# Nanobody mutations at the interface with a glutaredoxin-like protein

The target is a glutaredoxin-like domain-containing protein from Actinomycetes.

Target sequence: MNDQSGDSTAEASTAPATTAPVTVTLMVRRTCGSCARVREQISPVCAALGVRLEVVDVDAETALAVEFGDRVPVVLVDDEEIACWEIDDEELEDAVRAARAARA

Starting nanobody, numbered sequentially along the chain: EVQVVESGGGLVQPGGSLRLSCAASGFTSDSIVLTVAWYRQAPGNQHERVAIIILQTLRHYPDSVKGRFTISRDNAKNTGYLQMNSLKSEDTAVYYCARLVQYFEGFENYDYWGQGTQVTVSS

Predicted complex (target, then binder):
């Protein structure tokens, strides 16, 4: 993809579809059974919505363990915490739609 | 494979400013860059972490640089930055960028380090 200033062709504005998409992040611990359950629950929801799901083991970094470790699983959309422990599919879908609208 | 390259070091007078950059490439879609961190090492000393950004928002600094250094990252460019203001002679060091990358399968964590860039603060 070559992005050059000053190029004005008829369909140039349709190229923005490659901008960074909304990301869903799930904060987990490796020994957390409910984290595994929530991961399995939301993986197909993220796939259906066409969003990247990032799964983060909070024990990889001390600051993450301090911030999130007692509250895993934690669901974030574009770095904003949406829920912890549980989320229903509609809550996640609504948060993703809201994040997409904010980017538009 | 994964490469990390620092730039922006140099010689500056006390009170001056520098902006370091940390460009990276070679990440796959099955991974996340969890942190971008800046460390420094002066001769005879151990590495000191001077800034870390976790994901996109959680930032930490030691008291020695707090208020003077600001870390940021631009995920679209795979680049981290360290803005250093009000530089002092004690800030003279080689500055290293480190990236903690986690792979989704198996939660494997890897640290990737750049080669370092020299910052010298002298009158």
């Amino acid at each position: 993809m070559n992005d050059q200033s000053g190029d004005s062709t008829a369909e140039a504005s349709t190229a923005p579809a490659t901008t960074a998409p909304v990301t869903v992040t799930l904060m987990v611990r490796r020994t957390c059974g409910s984290c595994a359950r929530v991961r399995e629950q939301i993986s197909p929801v993220c796939a259906a919505l066409g969003v990247r799901l990032e799964v983060v083991d909070v024990d990889a970094e001390t600051a993450l363990a301090v911030e999130f470790g007692d509250r895993v699983p934690v669901v974030l959309v574009d770095d904003e915490e949406i829920a912890c422990w549980e989320i229903d599919d509609e809550e996640l879908e609504d948060a993703v739609r809201a994040a997409r609208a904010a980017r538009a | 494979e994964v490469q990390v390259v620092e730039s922006g070091g140099g010689l500056v007078q006390p009170g001056g400013s520098l902006r370091l950059s940390c460009a990276a490439s070679g990440f796959t879609s099955d991974s996340i860059v969890l942190t971008v961190a800046w460390y420094r090492q002066a001769p005879g000393n151990q590495h000191e972490r001077v800034a870390i950004i976790i994901l996109q928002t959680l930032r930490h600094y030691p008291d020695s640089v707090k208020g003077r250094f600001t870390i940021s990252r631009d995920n679209a460019k795979n680049t981290g930055y360290l803005q250093m203001n009000s530089l002092k002679s004690e800030d003279t060091a080689v500055y290293y960028c480190a990236r903690l990358v986690q792979y989704f399968e198996g939660f494997e964590n890897y640290d990737y380090w750049g080669q370092g860039t020299q910052v010298t603060v002298s009158s």

All structures and all gains or losses in binding are computed predictions, and none has been checked by experiment.

## The CDR2 and CDR3 contacts

Round 1 combines I54L in CDR2 with F107L in CDR3, and the pair is predicted to impair binding. In the starting design, binder Ile54 rests against target Glu61 and Leu64, while binder Phe107 covers target Val28, Arg30, Val55 and Asp57. The variant cannot be placed reliably on the target, so its contacts offer no explanation. The starting design remains the template, the best design so far, on which each new round builds.

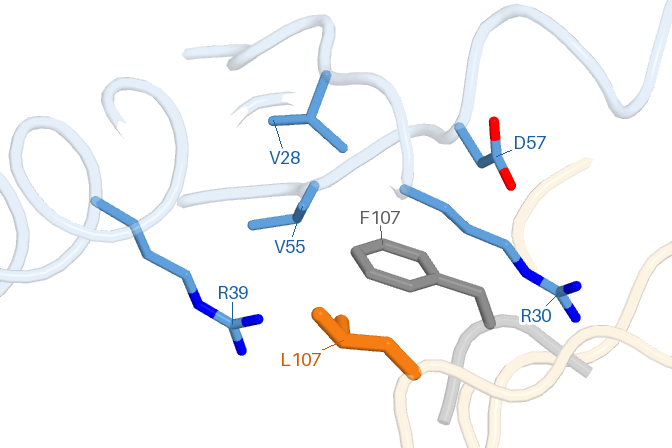
F107L is shown with the old side chain in gray, the new one in orange, and target Val28, Arg30, Val55 and Asp57 in blue. Each close-up shows one of several predicted models, with close polar atoms joined by dashes; only those that persist from model to model count as bonds in the text.

Round 2 introduces T35I/L55I/H60F across CDR1 and CDR2, giving a design that is less likely to bind, by the model. Beforehand, binder Thr35 meets target Glu61, binder Leu55 lies on target Met27, and binder His60 grazes target Ala63. No dependable arrangement emerges for the mutant, which leaves the cause open, and the template is unchanged.

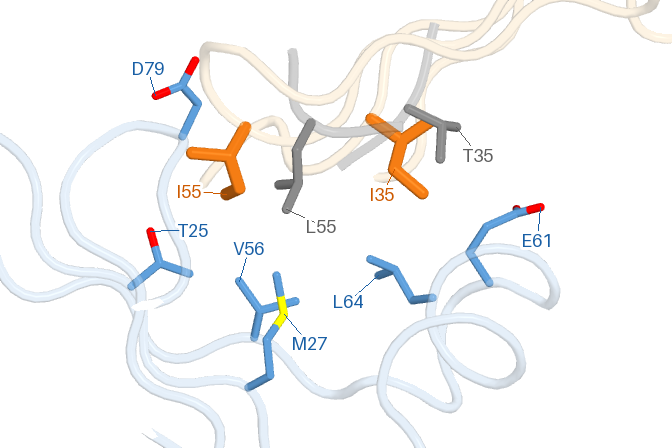
L55I and T35I appear with target Met27, Val56, Glu61 and Leu64.

In round 3, the single CDR2 mutation Q56R is predicted to stabilize the complex. The glutamine hydrogen-bonds to Asp79 in a target loop, whereas the arginine stays against that residue and forms a salt bridge. Pairing a positive side chain with the carboxylate probably outweighs the contact lost between binder Gln102 and target Val56. Q56R enters the template.

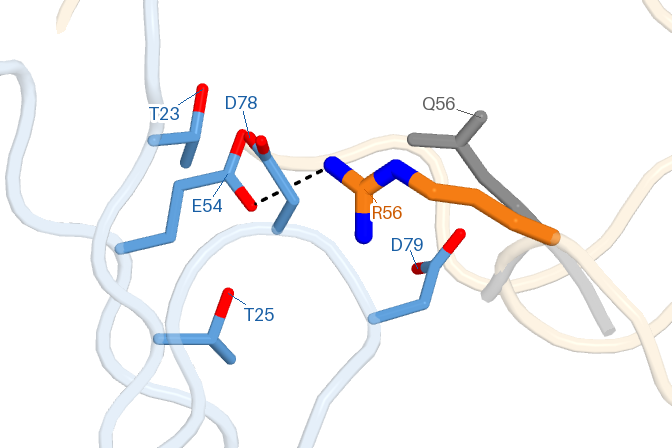
Q56R is shown with target Thr25, Glu54, Asp78 and Asp79.

Round 4 makes I54L/N109S, in CDR2 and CDR3, and the modelled interface improves. Binder residue 54 trades target Glu61 for Ala63 while keeping Leu64, a nonpolar helical patch that plausibly suits leucine. Binder Leu55 gains contact with target Met27, and binder Leu58 with target Glu67 and Phe68, although CDR3 gives up some packing. Binder residue 109 only skims target Ala60 before and after. The new contacts point toward CDR2, but neither mutation is isolated, and both are carried forward.

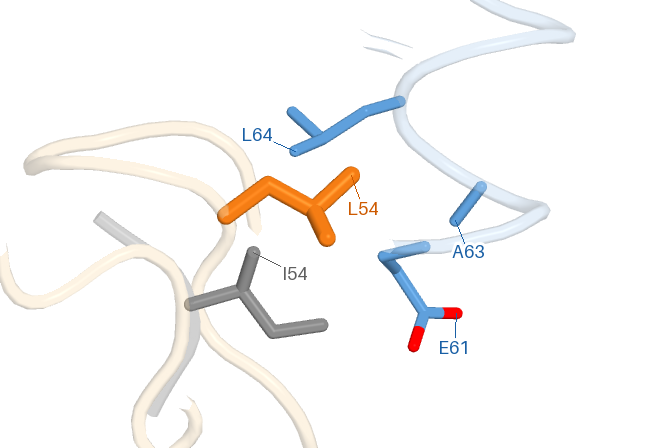
I54L is shown beside target Glu61, Ala63 and Leu64.

Round 5 applies the CDR2 reversions L54I/R56Q, and the variant is predicted to bind more weakly. In the current template, binder Arg56 hydrogen-bonds to target Thr25, pairs with target Glu54 and lies against target Asp79. Glutamine keeps only a faint contact with that aspartate, and binder residue 54 moves from target Ala63 back to Glu61. The result agrees with the previous two rounds, so the template keeps Leu54 and Arg56.

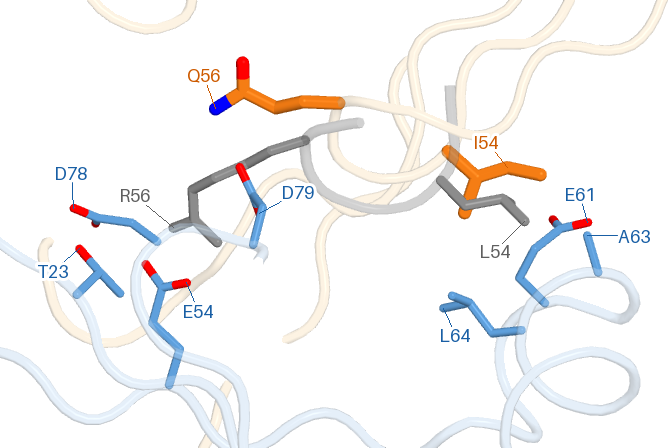
R56Q and L54I appear with target Glu54, Glu61, Ala63, Leu64 and Asp79.

## The target's Arg52–Asp57 stretch and Asp79 loop

With S31V/L58M/F104R, one mutation in each CDR, round 6 is predicted to improve binding. Binder Phe104 simply lies against target Glu54, whereas arginine forms a salt bridge with it and rests on target Arg52 despite their like charges. Binder Met58 keeps target Phe68 but leaves Glu67. Backbone hydrogen bonds from binder residues 29 and 31 to target Arg52 disappear, while new ones link binder Arg56 and Thr57 to target Asp79. The added polar contacts may explain the gain, and all three mutations join the template.

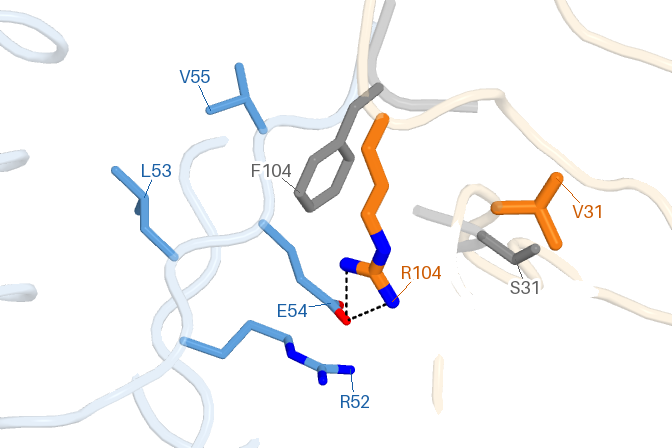
F104R and S31V are shown along target Arg52, Leu53, Glu54 and Val55.

Round 7 tests L55G/T57K/Q102T in CDR2 and CDR3, and the modelled interface deteriorates sharply. Template residues Leu55 and Thr57 both engage target Asp79, and binder Gln102 hydrogen-bonds to the backbone of target Val55 and Asp57. Glycine removes a packing side chain and threonine may be too short to reach that backbone, but the variant has no trustworthy placement against which to check these ideas. It is discarded.

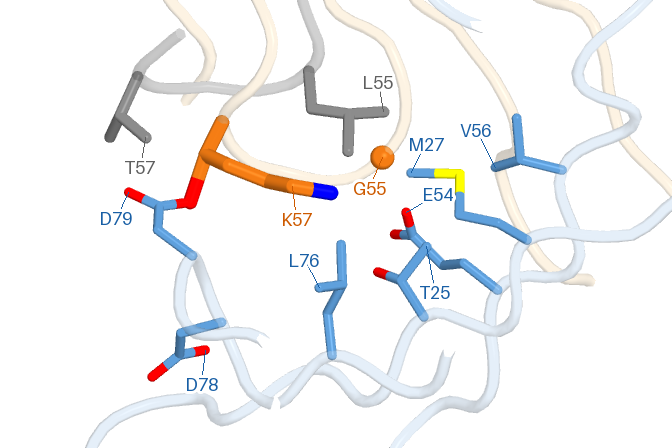
T57K and L55G appear with target Thr25, Met27, Leu76 and Asp79.

Round 8 changes only CDR1, with I32E, which is predicted to destabilize the complex severely. The isoleucine lies against target Glu54. Glutamate gains a salt bridge to target Arg52 but brings its negative charge close to target Glu54, which also loses its bridge to binder Arg104. Repulsion and the loss of nonpolar packing probably cost more than the new ion pair returns. The template retains Ile32.

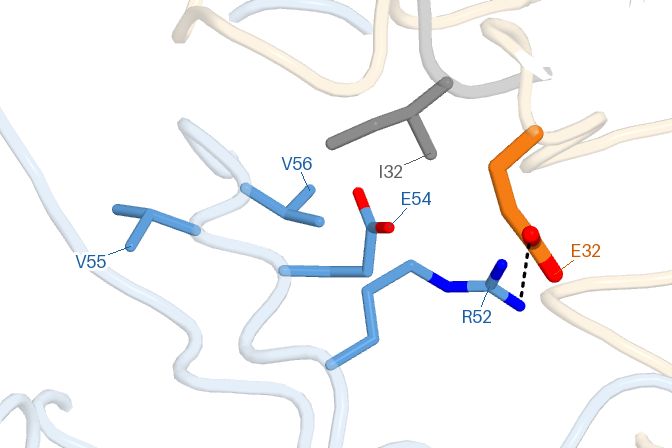
I32E is shown with target Arg52, Glu54, Val55 and Val56.

The round 9 variant, T35S/R59T/R104G, alters all three CDRs and is less likely to bind, by the model. Glycine removes the contacts of binder Arg104 with target Arg52 and Glu54. Binder residue 35 remains at the fringe of target Glu61, and binder residue 59 has no lasting partner in either form. The loss at position 104 is thus the likeliest cause, even though CDR1 recovers its backbone bonds to target Arg52. The template stands.

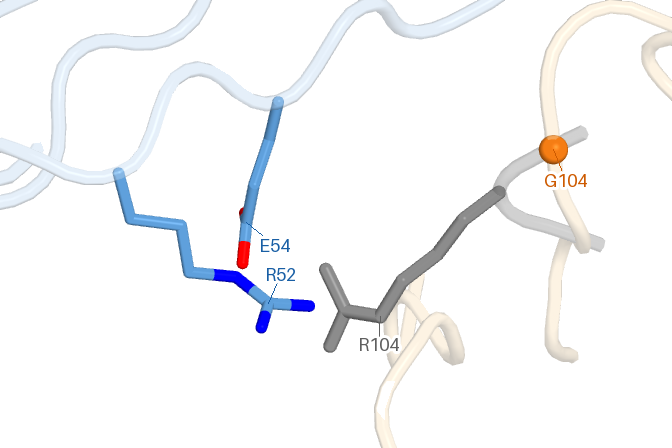
R104G is shown beside target Arg52 and Glu54.

## The target's helical patch and the CDR2 surface

Round 10 brings L54I/H60Y/S109Y into CDR2 and CDR3 and is predicted to impair binding. Binder Tyr60 and Tyr109 settle against target Ala63 and Ala60, respectively, replacing residues with only glancing contacts, and binder Glu105 gains a salt bridge to target Arg39. Isoleucine at binder position 54 again exchanges target Ala63 for Glu61. That echoes round 5, but the contacts, mostly gains, do not clearly explain the outcome. None of the mutations is kept.

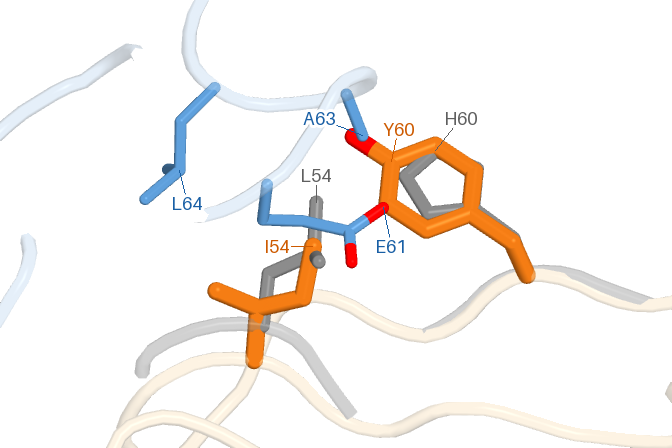
L54I and H60Y appear with target Glu61, Ala63 and Leu64, with the old binder overlaid on the new pose.

In round 11, L55Y/M58N/G106A, also in CDR2 and CDR3, yields a design predicted to bind more weakly. Binder residue 55 leaves target Asp79 and, as tyrosine, hydrogen-bonds to target Thr25 and Glu54 and covers target Met27 and Val56. However, binder Asn58 loses target Phe68, binder Leu54 loses target Leu64, and framework Arg49 of the binder loses its salt bridge to target Glu61. Binder residue 106 stays marginal. Reduced nonpolar packing on the target's helical residues may outweigh the tyrosine's gains, and the variant is dropped.

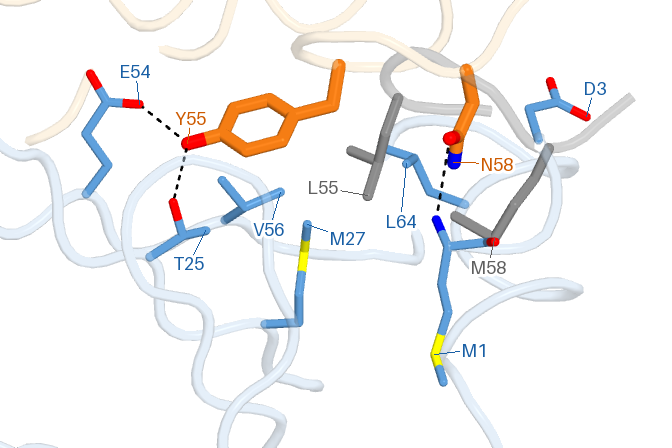
L55Y and M58N are shown with target Thr25, Met27, Glu54, Val56 and Leu64.

Round 12 pairs R56T in CDR2 with G106W in CDR3, and the design is far less likely to bind, by the model. Threonine hydrogen-bonds to target Asp79 but cannot reproduce the arginine's salt bridge. Binder Gly106 brushes target Arg30, whereas tryptophan finds no stable partner and may restrict the loop's shape. Either change could contribute, and neither is adopted.

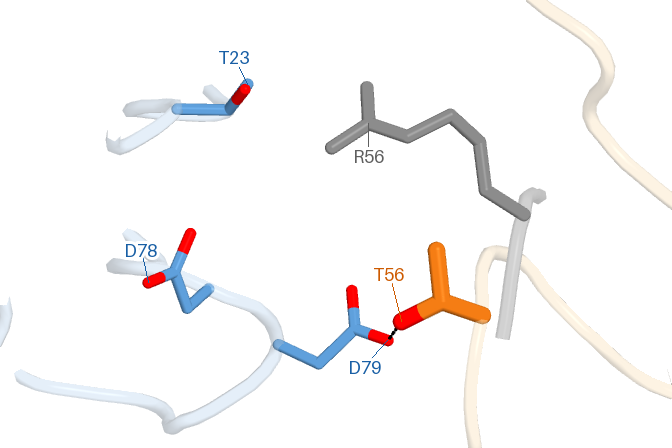
R56T is shown with target Thr23, Asp78 and Asp79.

## The target's strands and the binder loops around them

Round 13 introduces L34I/F107L/D111E in CDR1 and CDR3, and the variant is predicted to bind more tightly. Binder Leu107 occupies the phenylalanine's site on target Val28, Arg30, Val55 and Asp57 and adds a backbone hydrogen bond to that arginine, perhaps because a smaller side chain lets the loop approach. Binder residue 34 stays on target Val56, and binder residue 111 has no steady contact either way. Target Arg52 gains a salt bridge from binder Asp30 and a backbone bond from binder Val31, while binder Arg104 loses its bridge to target Glu54. All three mutations are carried forward. The template now contains both mutations of round 1, which suggests that their effect depends on the surrounding sequence.

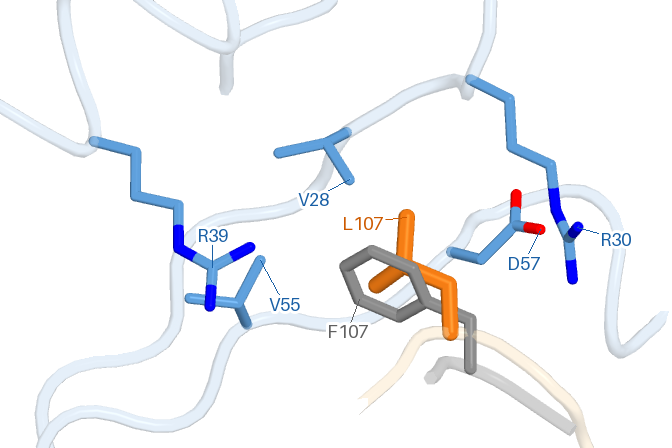
F107L appears among target Val28, Arg30, Val55 and Asp57.

Round 14 makes the lone CDR1 mutation I32N, and the modelled interface deteriorates. Asparagine still lies against target Glu54, but that residue's salt bridge passes from binder Arg56 to binder Arg104. Hydrogen bonds from binder Val31 to target Arg52 and from binder Arg104 to the backbone of target Leu53 are lost. The nonpolar isoleucine appears to support this neighboring network, and it stays in the template.

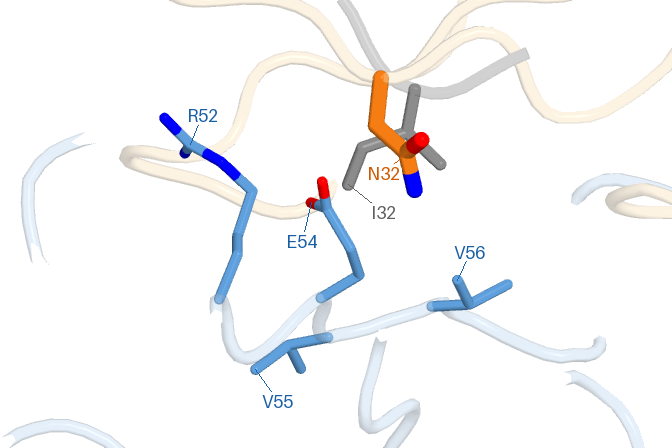
I32N is shown with target Arg52, Glu54, Val55 and Val56.

In round 15, R56T on its own is predicted to destabilize the complex. In this template, the CDR2 arginine reaches target Thr23 and Thr25 and forms salt bridges with target Glu54 and Asp79. Threonine retains only hydrogen bonding to the aspartate, and binder Asp30 and Val31 release target Arg52. With the mutation isolated, the result suggests that a short, neutral side chain cannot serve this acidic site as well. The template keeps Arg56.

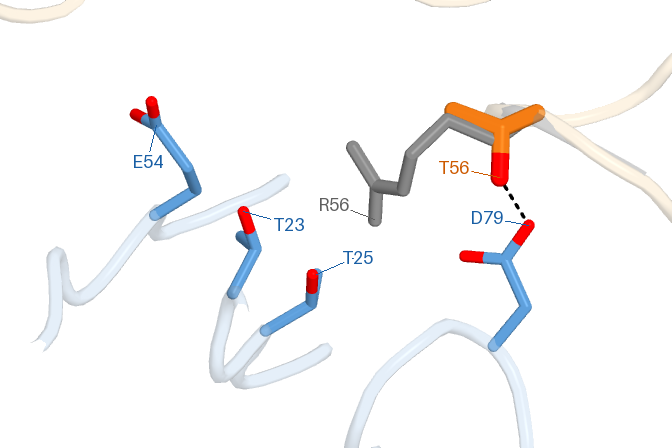
R56T appears with target Thr23, Thr25, Glu54 and Asp79.

Round 16 combines I32P in CDR1 with S109R in CDR3 and is predicted to impair binding greatly. Proline still touches target Glu54, and binder Arg109 turns a slight contact with target Ala60 into packing while bonding to the backbone of target Asp59. The nanobody shifts, however, gaining contacts through its Glu105 but separating binder Leu55 from target Asp79 and binder Arg104 from target Leu53. Proline may distort CDR1, though its effect cannot be separated from the arginine's. The template is unchanged.

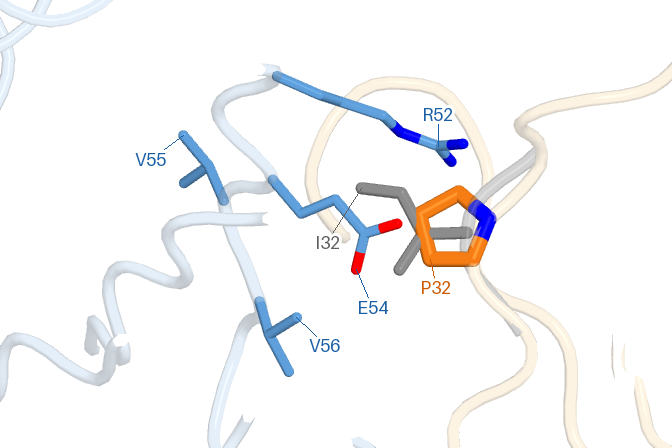
I32P is shown beside target Arg52, Glu54, Val55 and Val56.

Round 17 places the conservative mutations L54V/L55I/R56K in CDR2, and the design is predicted to bind much more weakly. Lysine merely rests on target Asp79, with none of the arginine's salt bridges or hydrogen bonds. Binder Val54 loses target Ala63, binder Ile55 turns from target Asp79 to Val56 and Leu64, and the salt bridges of binder Asp30 and Arg49 also break. Positive charge alone may not replace arginine's broad guanidinium group, although the two β-branched neighbors could share responsibility. The set is not retained.

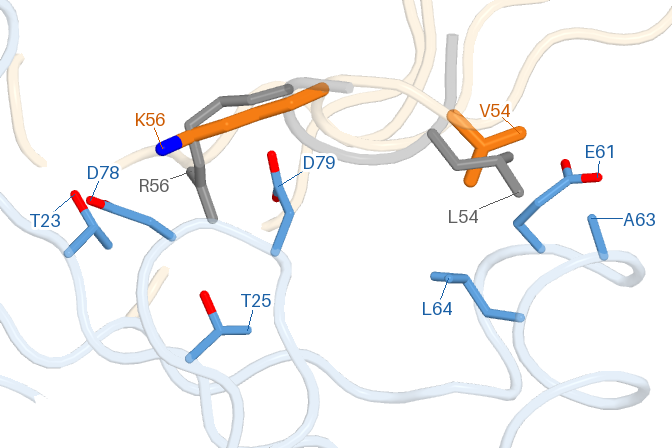
R56K and L54V appear with target Thr25, Glu61, Ala63, Leu64 and Asp79.

The CDR1 pair D30T/I32W makes the round 18 design less likely to bind, by the model. Threonine forfeits the aspartate's salt bridge to target Arg52, while tryptophan extends the contact with target Glu54 to Leu53. The binder repositions, and its Arg56 loses the hydrogen bond to target Thr25 and the bridge to target Asp79. Both the lost charge and the added bulk are plausible causes, and neither mutation is kept.

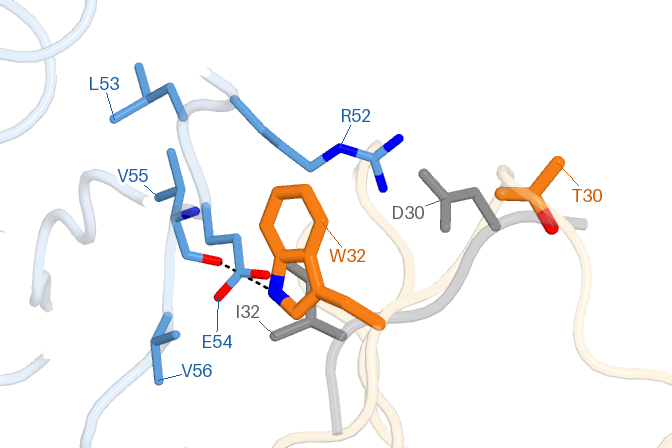
I32W and D30T are shown along target Arg52, Leu53, Glu54 and Val56.

Round 19 applies I32G/T35F/Q102N in CDR1 and CDR3, and the modelled interface deteriorates markedly. Glycine gives up the packing on target Glu54, and phenylalanine only grazes target Ala60 and Glu61, where threonine sits against the glutamate. Asparagine, shorter than glutamine, bonds to the backbone of target Val55 but no longer to that of Asp57. The binder shifts and sheds contacts at its Leu54, Arg56 and Leu107, suggesting that several supports weaken together. The template stands.

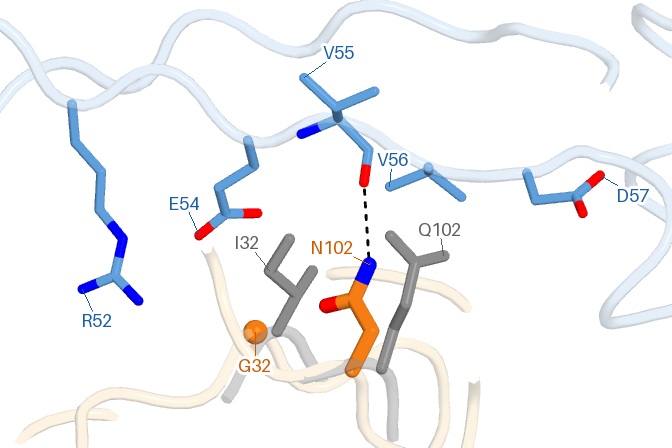
Q102N and I32G appear with target Arg52, Glu54, Val55 and Asp57.

## The whole interface

The best design is the round 13 template, S31V/L34I/I54L/Q56R/L58M/F104R/F107L/N109S/D111E relative to the start. It is predicted to bind much more tightly than the starting nanobody, and its interface is modelled with confidence.

Final sequence: EVQVVESGGGLVQPGGSLRLSCAASGFTSDVIVITVAWYRQAPGNQHERVAIILLRTMRHYPDSVKGRFTISRDNAKNTGYLQMNSLKSEDTAVYYCARLVQYREGLESYEYWGQGTQVTVSS

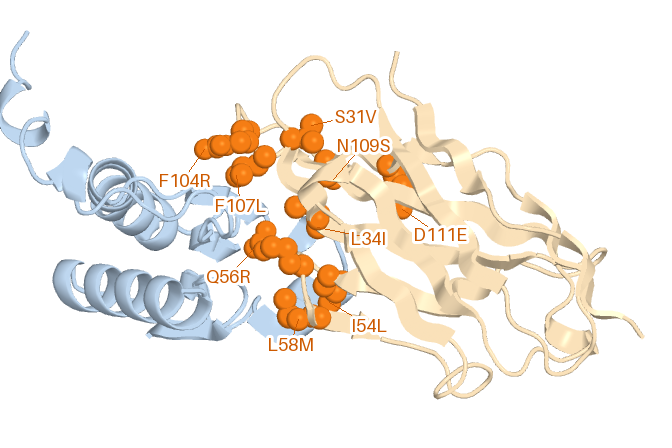
The final complex is shown with the target in pale blue, the binder in pale orange and the side chains that differ from the start as orange spheres.

In CDR2, the predictions most clearly favor arginine at binder position 56, where a long, positive side chain spans target Glu54 and Asp79 and reaches target Thr25. Binder Leu55 and Thr57 reinforce the contact with target Asp79. The target's helical Ala63, Leu64 and Phe68 appear best served by nonpolar side chains, namely binder Leu54 and Met58, although that evidence comes from combined mutations.

In CDR1, the predictions favor a medium-sized hydrophobic residue, Ile32, against target Glu54, together with an aliphatic residue at binder position 34 over target Val56. Complementary charges complete this part of the interface, with binder Asp30 facing target Arg52 and binder Arg49 joining Thr35 at target Glu61.

In CDR3, the favored design uses Gln102 to hydrogen-bond to the backbone of target Val55 and Asp57, Arg104 to reach that of target Leu53, and hydrophobic Leu107 to cover the patch around target Val28 and Val55.

The predictions argue against shortening or neutralizing binder Arg56 and against acidic or small polar residues at binder position 32. Proline, glycine and tryptophan at position 32 also fare poorly in combinations, as does glycine in place of other contacting side chains. Extra contacts from bulky residues are no guarantee of a gain: the model favors designs that keep the target's strands, helical patch and Asp79 loop engaged together.